# Designing an antibody against a YlxR domain

An arginine projects from a helix of the target, a YlxR domain-containing protein from Actinomycetota, to meet a glutamate and a tyrosine of the starting antibody Fv. Around it lie more arginines and a patch of small nonpolar side chains. Every structure and outcome here is computed, with no affinity measurement behind it.

Target sequence: MPIRTCVGCRERLEQAELVRIRATPDGLARGQGPGRGAYVCPDRVCLDAAIARKAIGRALRTAADADDLARLHSLWPLQPDARARQQK

Starting design: VH: QVQLVQSGAEVKKPGASVKVSCKASGYNILDYIIEWVRQAPRQGLEWMGEIHPSVNYIRLNQKFKDRVTMTRDTSTSTVYMELSSLRSEDTAVYYCAREGDGIQLAYWGQGTLVTVSS VL: DIVMTQTPLSLSVTPGQPASISCRSSQSLVADDYEVDLYWYLHKPGQPPQLLIYEASKRASGVPDRFSGSGSGTDFTLKISRVEAEDVGVYYCMQGVASPTTFGGGTKVEIK

Antibody residues carry H: for the heavy chain or L: for the light chain, and unprefixed residues belong to the target. Numbering is sequential along each chain. Each mutant is made from and compared with the current lead, initially the starting design.

## The light-chain loops and the edge of CDR-H2

Q: In CDR-L1, L:Tyr34 hydrogen-bonds to the Thr5 backbone and rests against Val7 and Ala59, while L:Glu35 grazes Arg58 and Arg61. What follows from L:Tyr34 to Gly with L:Glu35 to Ile?

A: The pair is predicted to strengthen binding and is carried forward. L:Ile35 lies against Arg58, and L:Gly34 only brushes Arg61. Neighboring L:Asp33 gains a salt bridge to Arg58, contact with Ala59 and a backbone hydrogen bond to Arg61, though L:Asp32 loses its salt bridge to Arg4. The loop probably settles differently, but neither mutation can be credited alone.

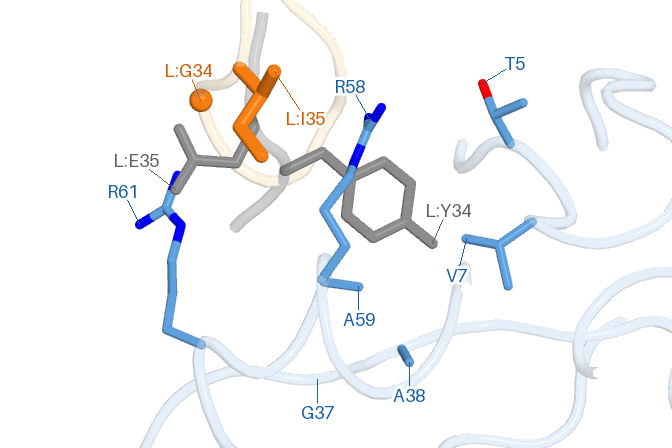
L:Tyr34 to Gly and L:Glu35 to Ile, with old side chains gray, new ones orange, and target residues including Thr5, Arg58 and Arg61 blue. Dashes in these pictures mark polar contacts in a single prediction; only those that persist from model to model count as bonds in the text.

Q: H:Val55 in CDR-H2 sits against Val45 and Asp48, and L:Val97 in CDR-L3 skims Thr5 and Arg10. How do H:Val55 to Arg and L:Val97 to Gln fare?

A: This mutant comes out behind in the prediction. H:Arg55 forms a salt bridge with Asp48 but leaves Val45, and L:Gln97 makes only glancing contacts. The ion pair may not repay the lost nonpolar packing.

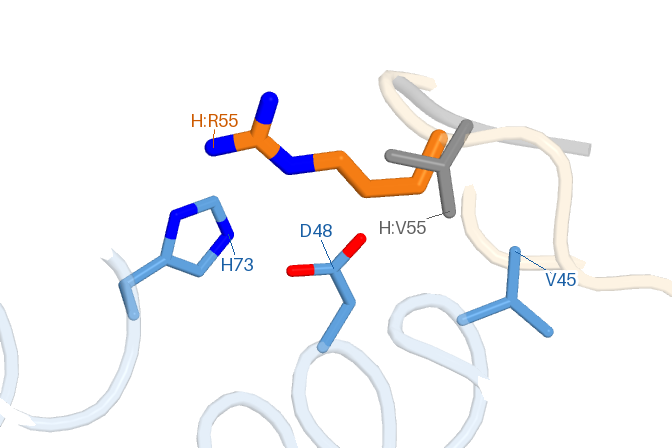
H:Val55 to Arg, beside Val45, Asp48 and His73.

Q: L:Ser99 in CDR-L3 lies against Arg10, and their backbones share a hydrogen bond. What does L:Ser99 to Tyr do?

A: It is predicted to weaken binding sharply. No reliable bound arrangement emerges, so the new contacts are unknown. A ring may be too bulky where the backbones approach so closely.

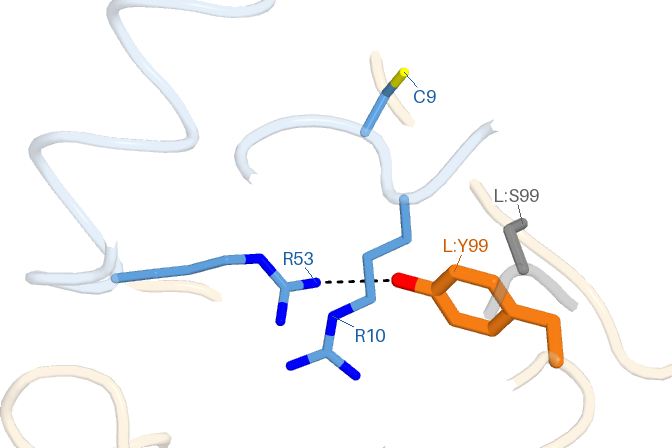
L:Ser99 to Tyr, with Cys9, Arg10 and Arg53.

Q: What about L:Ser99 to Trp, at the same contact with Arg10?

A: This is computed to be strongly unfavorable, and the antibody cannot be placed with confidence. Both aromatic results suggest a shortage of room.

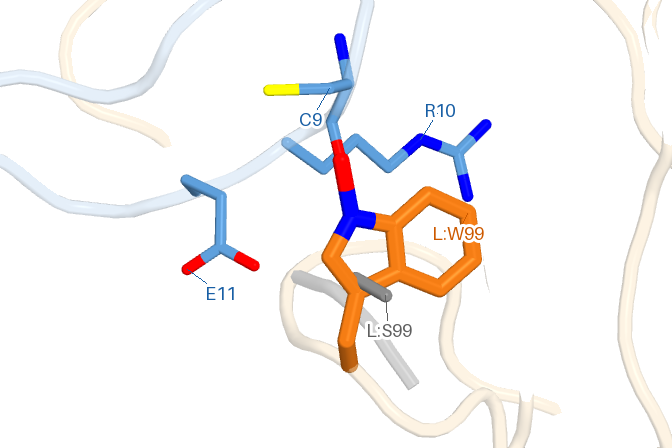
L:Ser99 to Trp, with Cys9, Arg10 and Glu11.

## The helix bearing Arg53

Q: H:Val55 touches Val45 and Asp48, while H:Glu99 in CDR-H3 forms a salt bridge with Arg53. What is the effect of H:Val55 to Ala with H:Glu99 to Lys?

A: Together they are predicted to diminish binding greatly, leaving no dependable model of the complex. Lysine probably repels Arg53, and alanine offers less packing surface, but their effects are not separated.

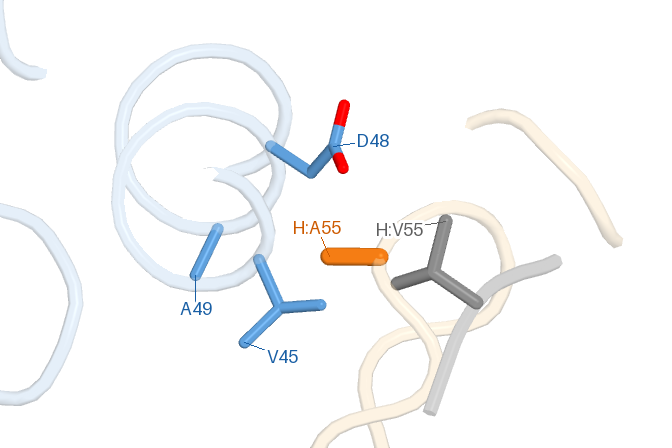
H:Val55 to Ala, laid onto the earlier design's pose near Val45, Asp48 and Ala49.

Q: H:Tyr57 in CDR-H2 covers Cys9, Val45 and Ala49. How does H:Tyr57 to Trp compare?

A: It comes out far behind in the prediction, with uncertain binding geometry. The larger indole may not fit this patch, and it lacks the hydroxyl that tyrosine can offer Arg53.

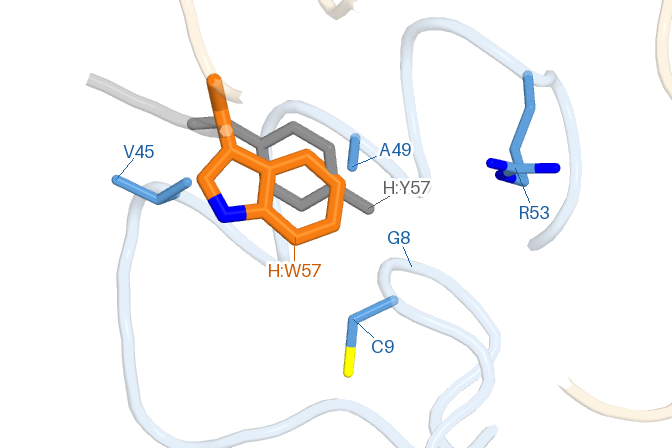
H:Tyr57 to Trp, among Gly8, Cys9, Val45, Ala49 and Arg53.

Q: H:Gly102 in CDR-H3 just reaches Arg53 and Lys54, and L:Ala98 in CDR-L3 grazes Arg10. What comes of H:Gly102 to Glu with L:Ala98 to Gln?

A: The combination is predicted to boost binding and becomes the current lead. H:Glu102 makes a backbone-to-backbone hydrogen bond with Arg53 and lies against Lys54 and Arg58. L:Gln98 meets Arg12, and H:Gln104 now leans on Arg10. Added packing and an acid among basic residues could both contribute.

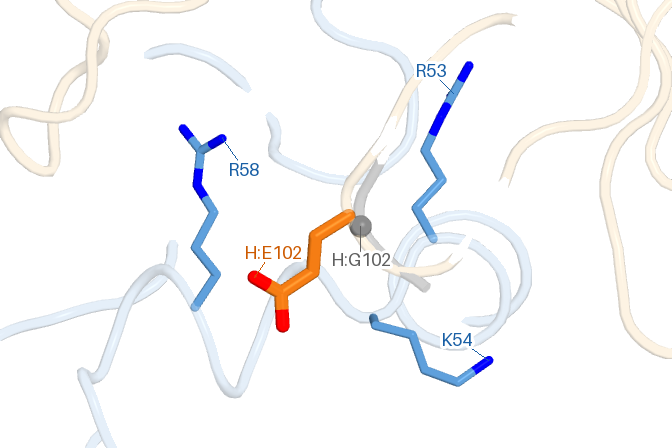
H:Gly102 to Glu, beside Arg53, Lys54 and Arg58.

Q: H:Ile33 in CDR-H1 rests on Ala49, Ala52 and Arg53, and H:Glu99 now pairs with both Arg10 and Arg53. What happens with H:Ile33 to Asp and H:Glu99 to Asp?

A: They are predicted to be severely deleterious, and no trustworthy complex results. Placing a charge against the alanines is a plausible cost, even on a basic target. The share due to the shorter acid at H:99 is unknown.

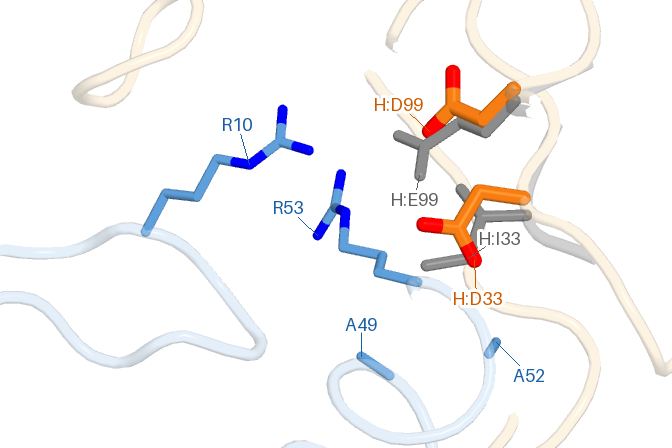
H:Ile33 to Asp and H:Glu99 to Asp, laid onto the earlier design's pose near Arg10, Ala49, Ala52 and Arg53.

Q: H:Tyr57 covers its nonpolar patch and hydrogen-bonds to Arg53, while H:Gln104 in CDR-H3 hydrogen-bonds to Arg10. How do H:Tyr57 to Leu and H:Gln104 to Tyr fare?

A: The mutant is computed to be highly unfavorable, with contacts too uncertain to read. Leucine gives up both ring and hydroxyl, and the new tyrosine may crowd Arg10. Either could be responsible.

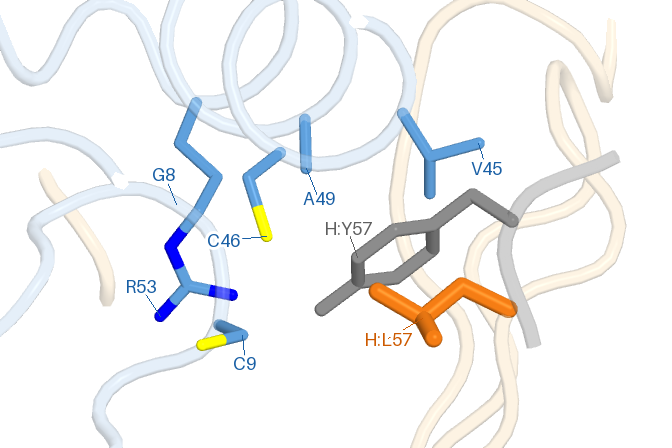
H:Tyr57 to Leu, with neighbors including Cys9, Val45, Ala49 and Arg53.

Q: H:Val55 contacts Val45 and Asp48, and H:Asp101 in CDR-H3 forms a salt bridge with Lys54. What do H:Val55 to Tyr and H:Asp101 to Leu do?

A: They are predicted to weaken binding greatly, and the modelled placement is unreliable. Leucine cannot keep the salt bridge, while tyrosine may be too large to sit against the helix.

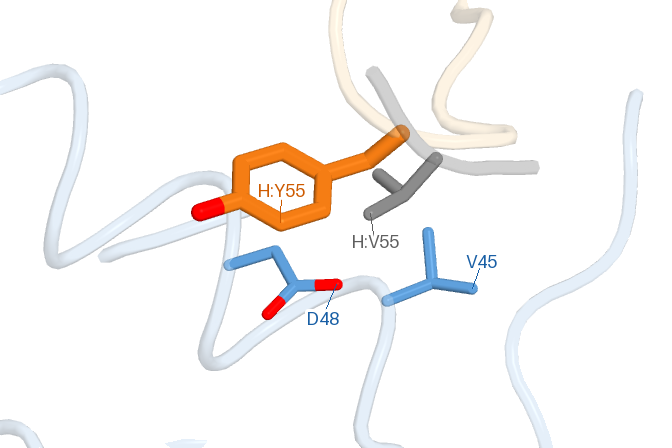
H:Val55 to Tyr, beside Val45 and Asp48.

Q: H:Ile33 lies on Ala49, Ala52 and Arg53, and L:Ser99 holds the Arg10 backbone. What follows from H:Ile33 to Trp with L:Ser99 to Asp?

A: This mutant falls far behind in the prediction, without a clear binding mode. Tryptophan may overfill the space by the helix, or aspartate may disturb the backbone pairing despite its suitable charge.

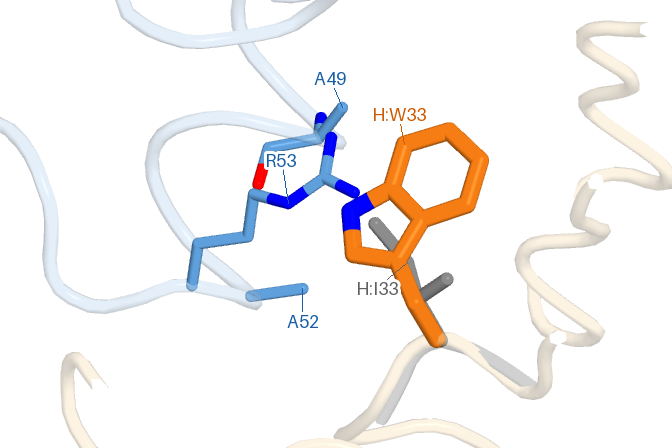
H:Ile33 to Trp, laid onto the earlier design's pose near Ala49, Ala52 and Arg53.

## Around Ala52, Arg53 and Lys54

Q: H:Tyr32 in CDR-H1 makes only faint contact with Ala52 and Lys54. What is the effect of H:Tyr32 to Asp?

A: It is predicted to diminish binding. H:Asp32 finds no lasting partner on the target. H:His52 loses its packing with Ala52, H:Asp101 its packing with Lys54, and H:Glu102 its backbone bond to Arg53. The tyrosine probably helps position the neighboring loops.

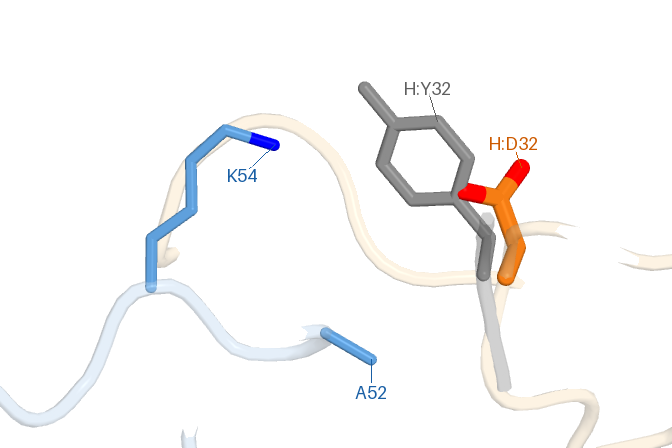
H:Tyr32 to Asp, near Ala52 and Lys54.

Q: H:Glu35 in CDR-H1 brushes Arg53, to which H:Tyr57 hydrogen-bonds from its nonpolar patch. What comes of H:Glu35 to Arg with H:Tyr57 to Phe?

A: The pair is computed to be very unfavorable and yields no credible pose. The new arginine may repel Arg53, and phenylalanine lacks the hydroxyl, though this mutant cannot show what the hydroxyl alone is worth.

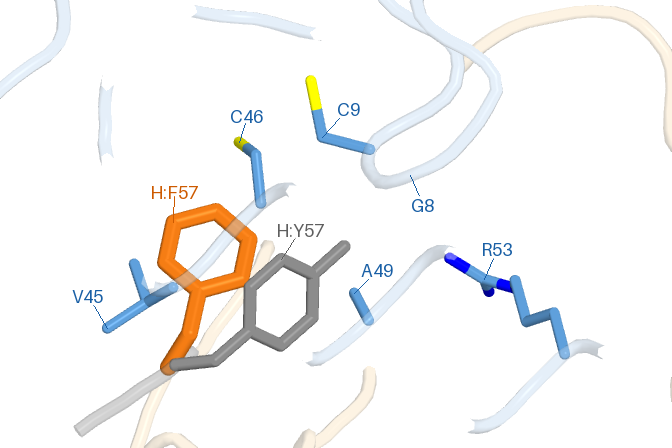
H:Tyr57 to Phe, laid onto the earlier design's pose near Cys9, Val45, Ala49 and Arg53.

Q: H:His52 in CDR-H2 sits against Asp48 and Ala52. How does H:His52 to Leu compare?

A: It is predicted to be beneficial, and this mutant becomes the current lead. Leucine touches the same residues, while H:Ile33 loses Ala52, so the contacts do not explain the gain. A nonpolar side chain may simply suit this helix face better.

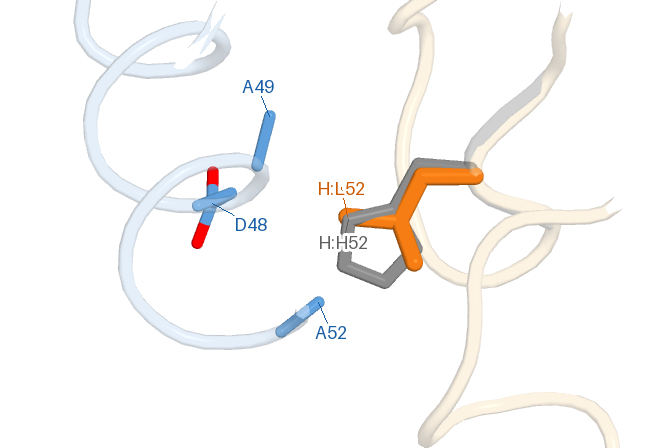
H:His52 to Leu, beside Asp48, Ala49 and Ala52.

Q: H:Glu99 forms a salt bridge with Arg53, while H:Glu102 bonds to the Arg53 backbone and touches Lys54 and Arg58. What happens with H:Glu99 to Thr and H:Glu102 to Gly?

A: The change is predicted to be about neutral, so the current lead stays. H:Thr99 has no persistent target contact and H:Gln104 loses its hydrogen bond to Arg10, but H:Gly102 keeps the backbone bond. New salt bridges from H:Glu35 to Arg53 and from L:Glu55 to Arg58 may compensate.

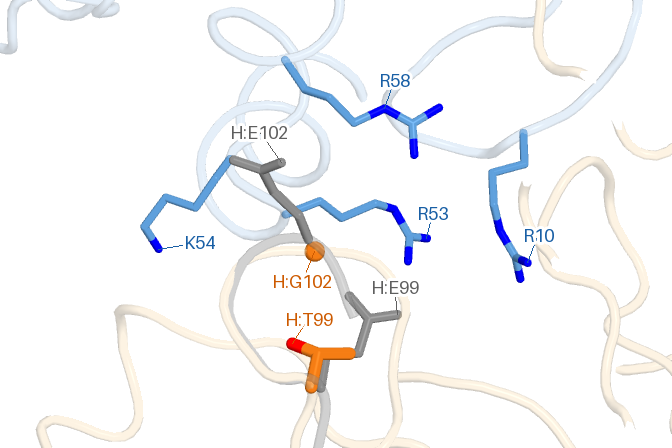
H:Glu99 to Thr and H:Glu102 to Gly, with Arg10, Arg53, Lys54 and Arg58.

## The whole interface

The best design carries L:Tyr34 to Gly, L:Glu35 to Ile, L:Ala98 to Gln, H:Gly102 to Glu and H:His52 to Leu. It comes out far ahead of the start in the prediction, with a confidently modelled interface.

Final design: VH: QVQLVQSGAEVKKPGASVKVSCKASGYNILDYIIEWVRQAPRQGLEWMGEILPSVNYIRLNQKFKDRVTMTRDTSTSTVYMELSSLRSEDTAVYYCAREGDEIQLAYWGQGTLVTVSS VL: DIVMTQTPLSLSVTPGQPASISCRSSQSLVADDGIVDLYWYLHKPGQPPQLLIYEASKRASGVPDRFSGSGSGTDFTLKISRVEAEDVGVYYCMQGVQSPTTFGGGTKVEIK

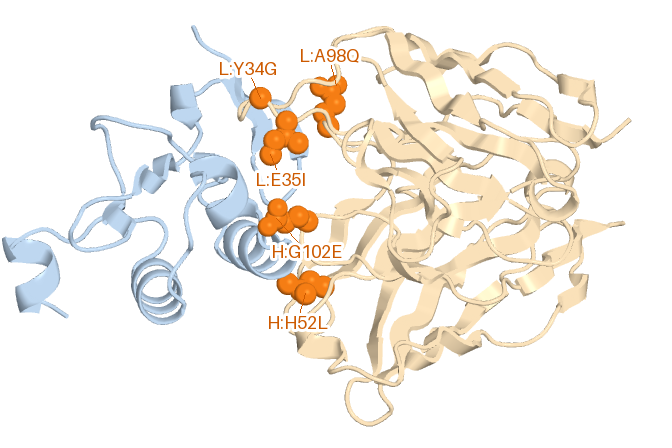
The final complex, with the target pale blue, the antibody pale orange and side chains that differ from the start as orange spheres.

The predictions favor nonpolar packing on the helix face of Val45, Ala49 and Ala52: moderately sized aliphatic side chains at H:33, H:52 and H:55, and tyrosine at H:57. Around that patch they favor acids, with H:Glu50 and H:Glu99 at Arg53, H:Asp101 at Lys54, and L:Asp33 and L:Asp37 at Arg58. H:Glu99 and H:Glu102 appear replaceable together when other acids step in.

They also favor a small serine at L:99 against the Arg10 backbone, a supporting tyrosine at H:32, and the pairing of L:Gly34 with L:Ile35. They disfavor bulky aromatics at L:99, tryptophan at H:57 and aspartate at H:32. Less directly, the paired mutations warn against charge or bulk at H:33 and H:55, and against new positive charges facing Arg53.